User: The target is phosphoribosyl-ATP pyrophosphatase from bacteria, and the binder is a nanobody, numbered straight along the chain.
Target sequence: MKTGTSATMFQRVYDVILERKNYSPDNSYVASLMDKGIDSILKKIGEESAEVILATKNENRKEQIHEITDLWFHLLILMGYQGITIEDISQELKKRFGQSGLEEKVQR
Starting nanobody, the first baseline: EVQLVESGGGLVQAGGSLRLSCAASGSAFGFGLEGWYRQAPGKQRVVVASINFVGDTEYSNSVKGRFTISRDNAKNTVYLQMNSLKPEDTAVYYCWLGLPRRKEYWGQGTQVTVSS

Here is the predicted structure of the unmutated complex.
Amino acid sequence: MKTGTSATMFQRVYDVILERKNYSPDNSYVASLMDKGIDSILKKIGEESAEVILATKNENRKEQIHEITDLWFHLLILMGYQGITIEDISQELKKRFGQSGLEEKVQR
Amino acid sequence: EVQLVESGGGLVQAGGSLRLSCAASGSAFGFGLEGWYRQAPGKQRVVVASINFVGDTEYSNSVKGRFTISRDNAKNTVYLQMNSLKPEDTAVYYCWLGLPRRKEYWGQGTQVTVSS
Repeated sequence: MKTGTSATMFQRVYDVILERKNYSPDNSYVASLMDKGIDSILKKIGEESAEVILATKNENRKEQIHEITDLWFHLLILMGYQGITIEDISQELKKRFGQSGLEEKVQR
Repeated sequence: EVQLVESGGGLVQAGGSLRLSCAASGSAFGFGLEGWYRQAPGKQRVVVASINFVGDTEYSNSVKGRFTISRDNAKNTVYLQMNSLKPEDTAVYYCWLGLPRRKEYWGQGTQVTVSS
């Protein structure tokens, strides 16, 4: 059984998205969606967000996991389109919920 | 819409090798989970091998070490290299693509017959 971290899998998916955006739109979902432009990506995010809500209200854990995963996937596509990295997101989270950065500045 | 077309099946002697190919059409290729299933006469269709979006592979225990799944994303093609074939590998082999929201696509199947 594979025991890799969740953060590692998101980075691996992001890296593949960056690679596939250079493929022909006819041969890659990622390239096709990016070729259509940012509004198409945003529509998919909206659609998947609604599916997460529906799956949650229907109390279907398996479908809920599927729809959350689809939402994350399309967020990663948006990030690849805009040049926003996993590290950018991690730094924002660390800034809000991490401990040591503010303490270090106060000492100086 | 996605269409899947298998090729490479045939008759082979035990211990031999075959390589199956599955050509996919449409922009959905490589988005989901892809794989090979097989159905022996009188039995249910069972998974043989799979490959996911990031290239991780899984194999049934009966084929580990003998079969290799691979993918060429630029050609929309998935391959199954079958080595050290045994008579019990005789089956119709199906290419399969699983997409979100329980969408799935199947090829028409290609016959593999392994003679002793």
Everything here, structures and effects alike, is computed by a structure prediction model and its view of the interface; no experiment has confirmed any of it.
First replacement: Phe53 to Leu, in CDR2. Good idea or bad idea for binding?

Reply: Bad idea; predicted binding drops. In the baseline, Phe53 packs against the target's Val13, Val16, Ile17, Arg20 and Phe73. With Leu53 the model no longer settles on a reliable placement, so no new contacts can be read. Leucine is greasy but smaller and lacks a ring, which probably fills this patch less well. The baseline stays.

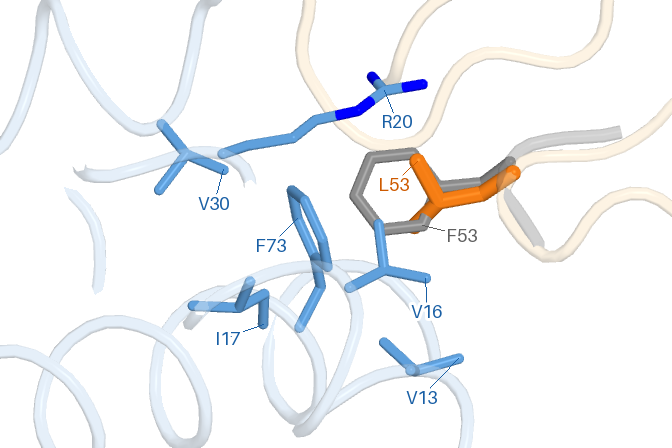
Phe53 to Leu, with the old side chain gray, the new one orange and the target's Val13, Val16, Ile17, Arg20, Val30 and Phe73 blue. In every panel, a dashed line is a polar contact in that particular model; some don't hold up in repeat predictions, and the text doesn't count them.

User: Briefly: Phe53 to Tyr and binding?

Reply: No real effect is predicted. Tyr53 still packs on the target's Val13, Val16, Arg20 and Phe73, though no longer on Ile17. Keeping an aromatic ring likely preserves most of what Phe53 does. The baseline is unchanged.

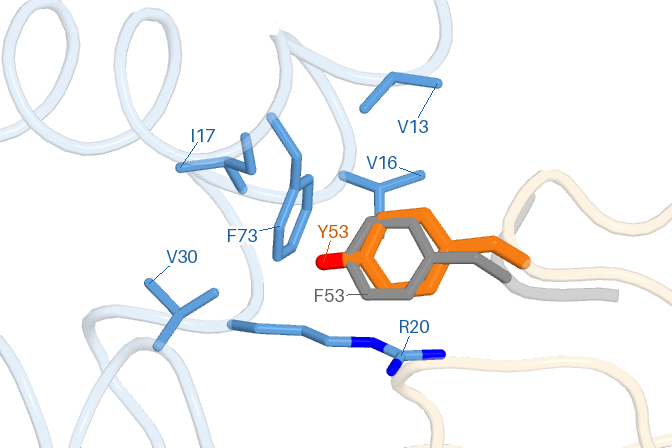
Phe53 to Tyr, beside the target's Val13, Val16, Ile17, Arg20, Val30 and Phe73.

User: Next door in CDR2, how does the Val54 to Thr design fare against the target compared with the baseline?

Reply: It is predicted to fare worse. Val54 packs on the target's Met9, Arg12 and Val13; with Thr54 the modelled placement becomes unreliable. The two side chains are close in size, so threonine's added polarity is the likelier problem beside Met9 and Val13. Val54 stays.

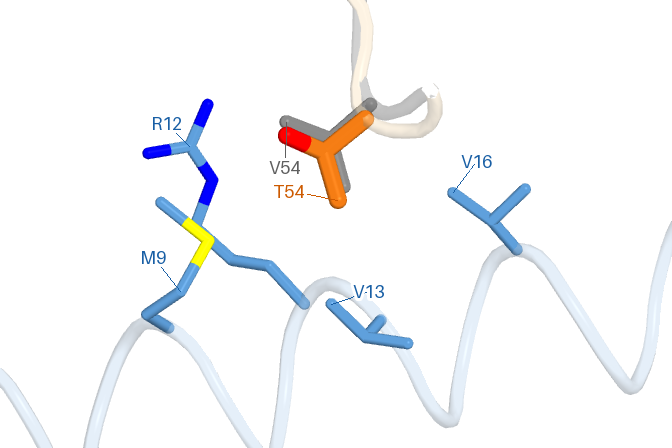
Val54 to Thr, beside the target's Met9, Arg12, Val13 and Val16.

User: Is binding better after three replacements together, Phe53 to Leu and Asp56 to Glu in CDR2 plus Arg101 to Glu in CDR3, or not?

Reply: Not; it is predicted to be worse. In the baseline, Asp56 forms a salt bridge with the target's Arg12, and Arg101 forms salt bridges with Glu48 and Glu67 while packing on Glu51. No dependable placement remains for the trio. Glu101 would put negative charge among those acids, a plausible source of harm, but Leu53 is already unfavorable alone, so the blame can't be divided. The baseline holds.

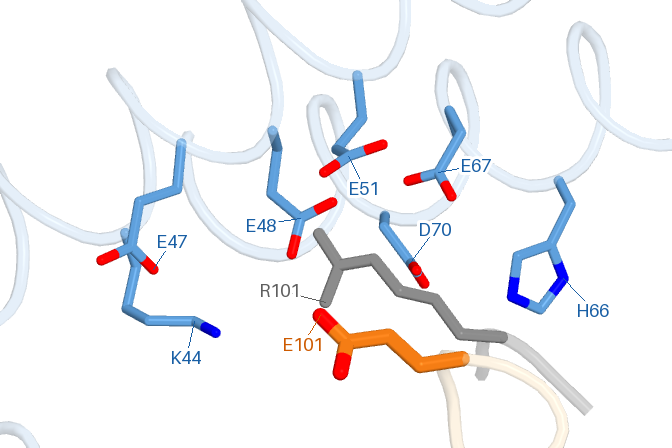
Arg101 to Glu, beside the target's Lys44, Glu47, Glu48, Glu51, His66, Glu67 and Asp70.

User: Phe31 to Met, in CDR1: good idea or bad idea for binding?

Reply: Neither, really; predicted binding holds steady. Phe31 packs on the target's Phe73, while Met31 packs on Tyr29 instead. Both side chains are large and hydrophobic, so one contact probably makes up for the other. Phe31 remains in the baseline.

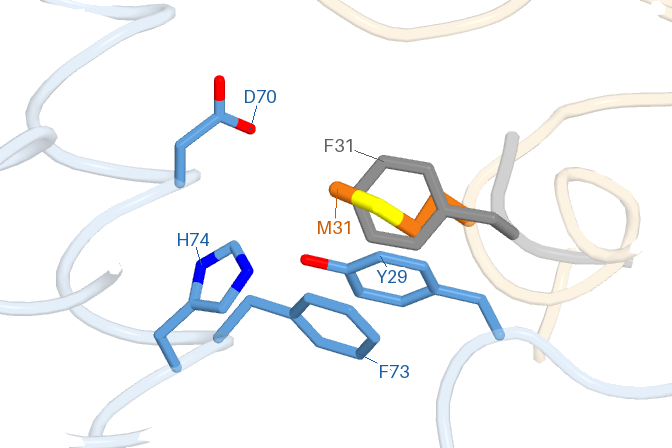
Phe31 to Met, beside the target's Tyr29, Asp70, Phe73 and His74.

User: Briefly: Leu99 to Gly in CDR3, and binding?

Reply: It improves, by prediction, and Gly99 joins the baseline. Neither Leu99 nor Gly99 has a steady contact with the target. The gains are in its neighbors: Pro100 now packs on the target's Tyr29, Arg101 adds a salt bridge with Glu51, and Arg102 packs on His66. Perhaps losing a bulky side chain lets the loop settle better, but the contacts don't prove it.

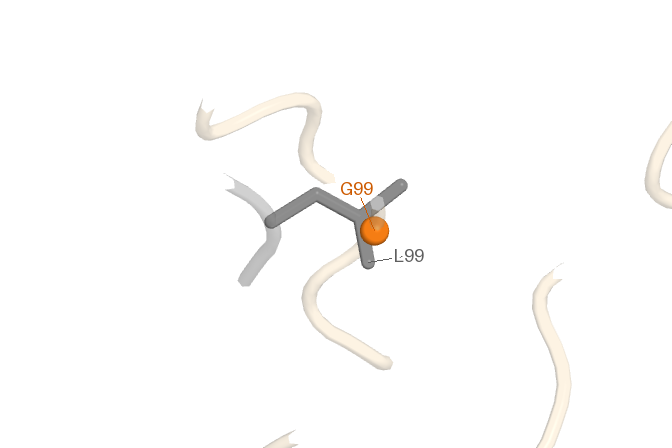
Leu99 to Gly, where no target residue is close enough to be drawn.

User: On that baseline, how does a design with Phe29 to Tyr, Phe53 to Asn and Asp56 to Val fare?

Reply: Far worse, according to the prediction. Phe29, in CDR1, only grazes the target's Asn27, Ser28 and Tyr29. The other two do more: Phe53 packs on the patch around Val13 and Phe73, and Asp56 pairs with Arg12. Asn53 lacks the greasy ring and Val56 lacks the charge, so both are suspects, but the variant has no trustworthy placement and the three can't be separated. All are dropped.

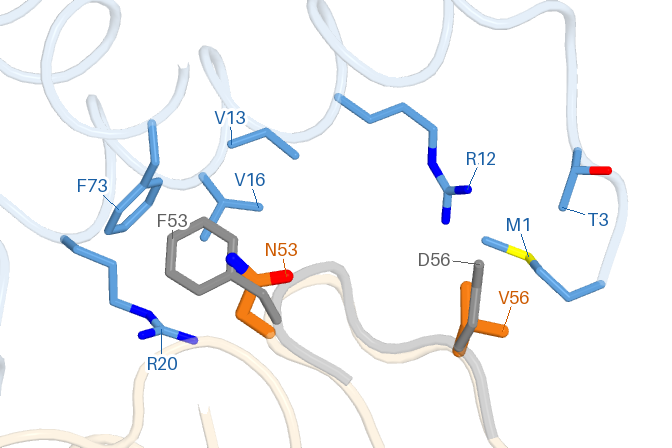
Phe53 to Asn and Asp56 to Val, laid onto the earlier design's pose beside the target's Met1, Thr3, Arg12, Val13, Val16, Arg20 and Phe73.

User: With Gly99 now in place, is binding better after Phe53 to Leu, or not?

Reply: Not; it is again predicted to be worse. Phe53 still packs on the target's Val13, Val16, Ile17, Arg20 and Phe73, and Leu53 again leaves the model without a firm placement. The likely reason is the same: a smaller side chain with no ring. Phe53 stays.

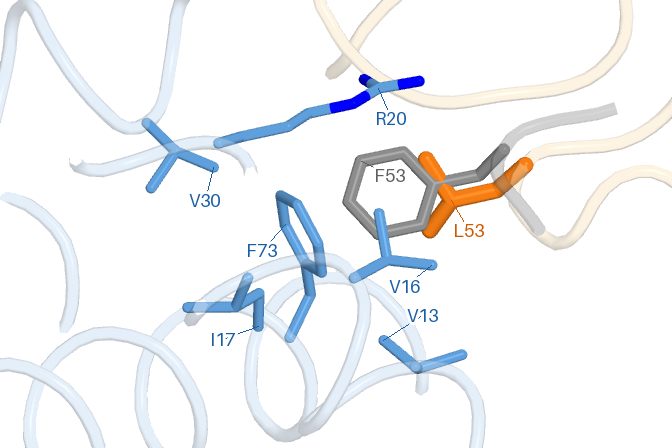
Phe53 to Leu on the Gly99 baseline, beside the target's Val13, Val16, Ile17, Arg20, Val30 and Phe73.

User: Phe29 to Leu, in CDR1: good idea or bad idea?

Reply: Neither; predicted binding is about level. Phe29 and Leu29 both make only slight contact with the target's Asn27, Ser28 and Tyr29. With so little resting on this side chain, the ring probably matters little. Phe29 is kept.

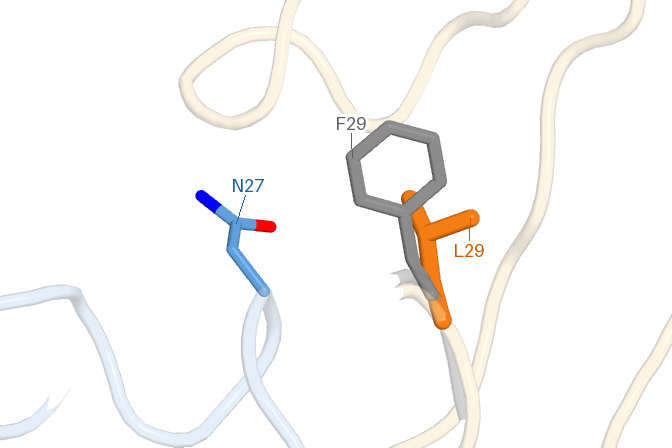
Phe29 to Leu, beside the target's Asn27.

User: Briefly: Phe29 to Leu, Gly30 to Val and Arg101 to His together, and binding?

Reply: No clear effect is predicted. Val30 loses the backbone hydrogen bond that Gly30 makes to the target's Arg20. His101 gives up Arg101's salt bridges, but hydrogen-bonds to Glu48 and Glu67, packs on Glu51 and gains a backbone hydrogen bond to Asp70. Those new contacts may offset the losses, though the trio doesn't show each share. The baseline stays put.

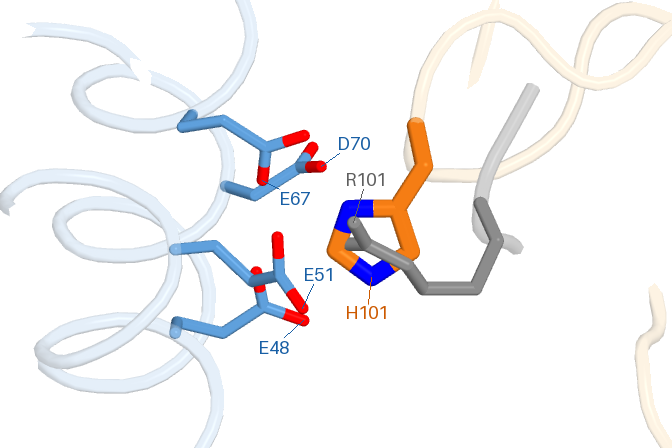
Arg101 to His, beside the target's Glu48, Glu51, Glu67 and Asp70.

User: How does the Phe29 to Val design compare with the baseline?

Reply: It is predicted to fare better, so Val29 is carried forward. Phe29 only skims the target, whereas Val29 forms a backbone-to-backbone hydrogen bond with Tyr29. The binder's Gly26 gains a similar bond with the target's Asp26, while the binder's Asn76 loses its bond to Asn27. A smaller side chain may let CDR1 sit closer, which would also fit the lack of gain with the larger leucine.

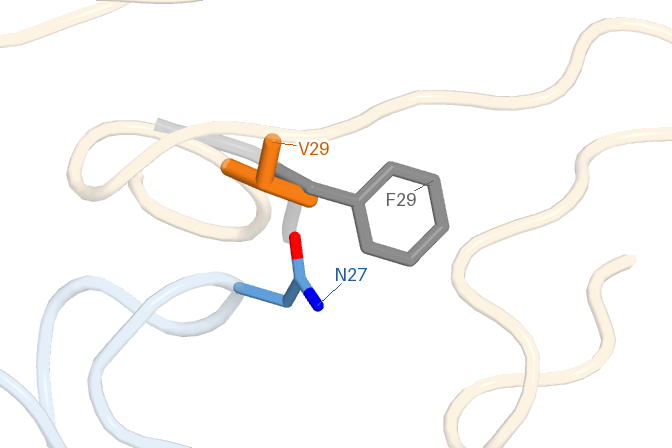
Phe29 to Val, beside the target's Asn27.

User: Is binding better after Ala28 to Leu and Phe31 to Tyr in CDR1, plus Arg102 to Met in CDR3, or not?

Reply: Better, by prediction, and all three enter the baseline. Ala28 barely meets the target's Tyr29; Leu28 packs on it. Tyr31 keeps Phe31's packing on Tyr29, gives up Phe73 and adds a hydrogen bond to Asp70. Met102 trades Arg102's salt bridge with Glu63 for packing on Lys62, Glu63 and His66. Several CDR1 backbone bonds disappear, so the added side-chain contact probably outweighs them, but no single replacement can claim the credit.

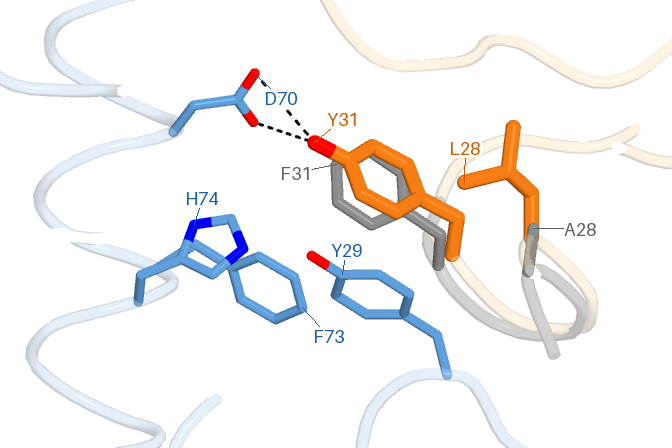
Phe31 to Tyr and Ala28 to Leu, beside the target's Tyr29, Asp70, Phe73 and His74.

User: From there, Leu28 to Ile, Tyr31 to Glu and Val54 to Pro: good idea or bad idea?

Reply: Bad idea; predicted binding falls sharply. The baseline has Leu28 and Tyr31 packing on the target's Tyr29, Tyr31 bonding to Asp70, and Val54 packing on Met9, Arg12, Val13 and Val16. None of this can be read reliably in the variant. Glu31 would bring a negative charge near Asp70, a likely clash of charge, but the three effects remain tangled. The baseline stands.

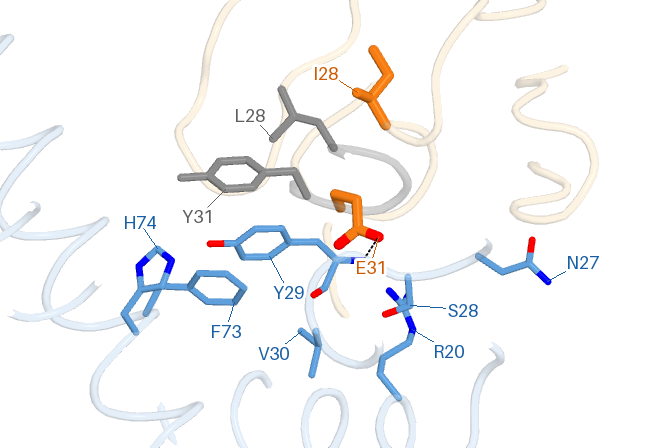
Tyr31 to Glu and Leu28 to Ile, beside the target's Arg20, Asn27, Ser28, Tyr29, Val30, Phe73 and His74.

User: Briefly: Ser27 to Gln, Leu28 to Ile and Gly30 to Pro, all in CDR1, and binding?

Reply: It is strongly impaired, by prediction. Ser27 touches the target's Tyr29 lightly; Gln27 brushes Lys36 instead. Ile28 only grazes Tyr29, where Leu28 packs. Pro30 packs on Tyr29 but loses Gly30's backbone bond to Arg20, and Val29's backbone bond with Tyr29 goes too. Proline's rigidity may disturb the loop, though the trio hides which change costs most. None is kept.

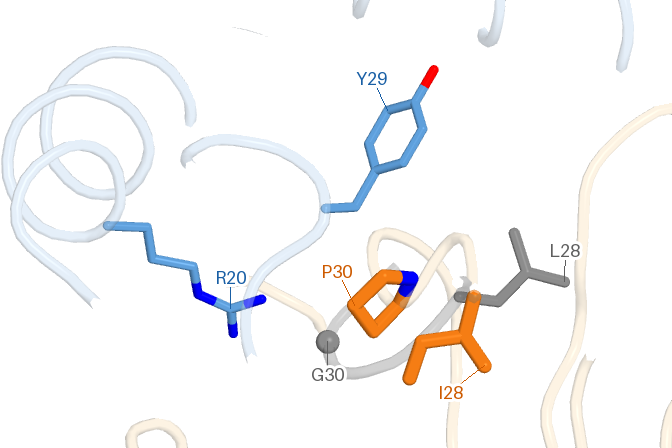
Gly30 to Pro and Leu28 to Ile, beside the target's Arg20 and Tyr29.

User: How does a single replacement in CDR2, Asp56 to Asn, fare?

Reply: Far worse than the baseline, by prediction. Asp56 forms a salt bridge with the target's Arg12, and with Asn56 the model loses its confident placement. Asparagine is nearly the same size but uncharged, so the negative charge itself is probably what counts. Asp56 stays.

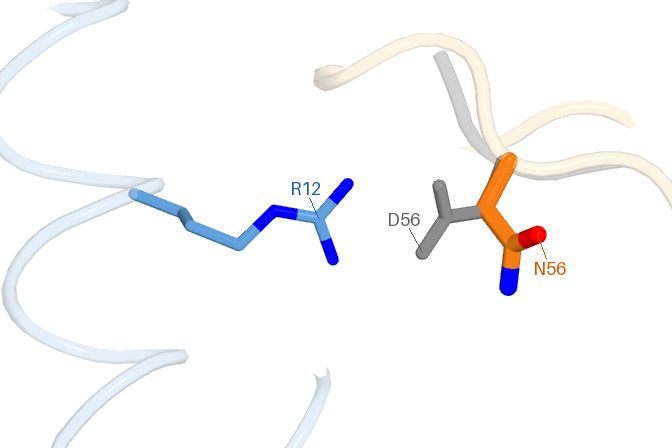
Asp56 to Asn, laid onto the earlier design's pose beside the target's Arg12.

User: Is binding better after Arg101 to His alone, or not?

Reply: Not better; it is predicted to be about unchanged. Arg101 has salt bridges with the target's Glu48, Glu51, Glu67 and Asp70, but also sits near the like-charged Lys44. His101 packs on Glu51 and Glu67, with hydrogen bonds to Glu67 and, through its backbone, Asp70. Its polar contacts probably make up for the lost charge pairs. Arg101 remains.

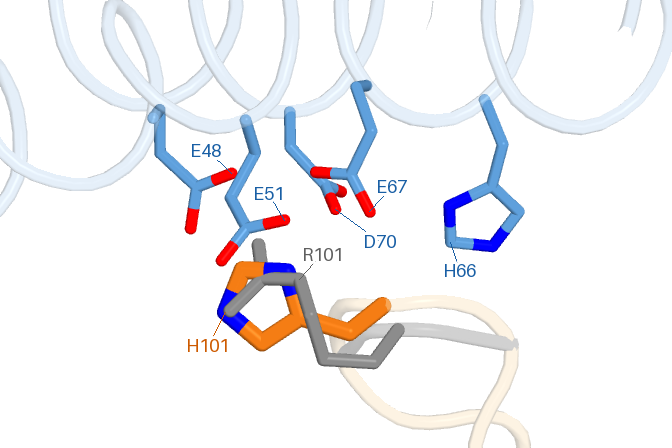
Arg101 to His, beside the target's Glu48, Glu51, His66, Glu67 and Asp70.

User: And Pro100 to Ser, in CDR3: good idea or bad idea?

Reply: Bad idea; a large drop in binding is predicted. Pro100 itself has only light contact with the target's His66 and Asp70, and Ser100 still brushes Asp70, so the direct contacts don't explain the size of the fall. Elsewhere, Leu28 and Val29 lose their hold on Tyr29, and Phe53 stops packing on Val30. Serine is more flexible than proline, which may unsettle the loop. Pro100 is retained.

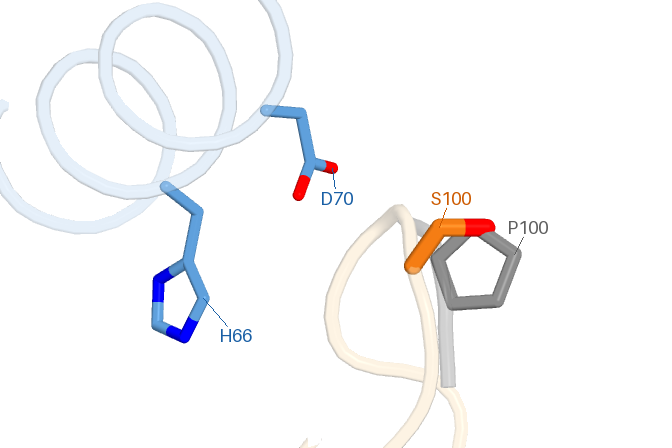
Pro100 to Ser, beside the target's His66 and Asp70.

User: Which design is the overall best, then?

Reply: The one carrying Leu28, Val29, Tyr31, Gly99 and Met102, predicted to be far better than the starting nanobody.
Best design: EVQLVESGGGLVQAGGSLRLSCAASGSLVGYGLEGWYRQAPGKQRVVVASINFVGDTEYSNSVKGRFTISRDNAKNTVYLQMNSLKPEDTAVYYCWLGGPRMKEYWGQGTQVTVSS

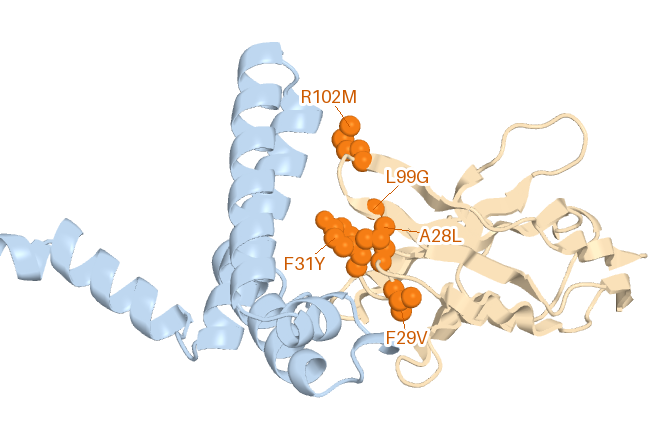
The whole complex, with the target pale blue, the binder pale orange and the side chains that differ from the start shown as orange spheres.

User: So what does this target want from a binder?

Reply: The predictions favor a greasy CDR2 with one fixed charge. Position 53 needs an aromatic ring against the target's Val13, Val16 and Phe73: tyrosine is tolerated, leucine is not. Position 54 favors valine over the more polar threonine. Position 56 needs aspartate's negative charge for Arg12; asparagine fails alone, while glutamate was tried only in a losing combination.

In CDR3, position 101 faces the acids Glu48, Glu51 and Glu67. Arginine or histidine serves there, and a negative charge looks unwise, though glutamate was never tested alone. Gly99 and Pro100 are worth keeping even though they touch the target little or not at all.

In CDR1, small Val29 is favored over phenylalanine. Leu28 and Tyr31 suit the area around Tyr29, and Met102 suits the one around His66, but those three arrived together, so their separate worth is open. Glu31, Pro30 and Ile28 appear only in losing combinations, which is reason for caution rather than proof against each.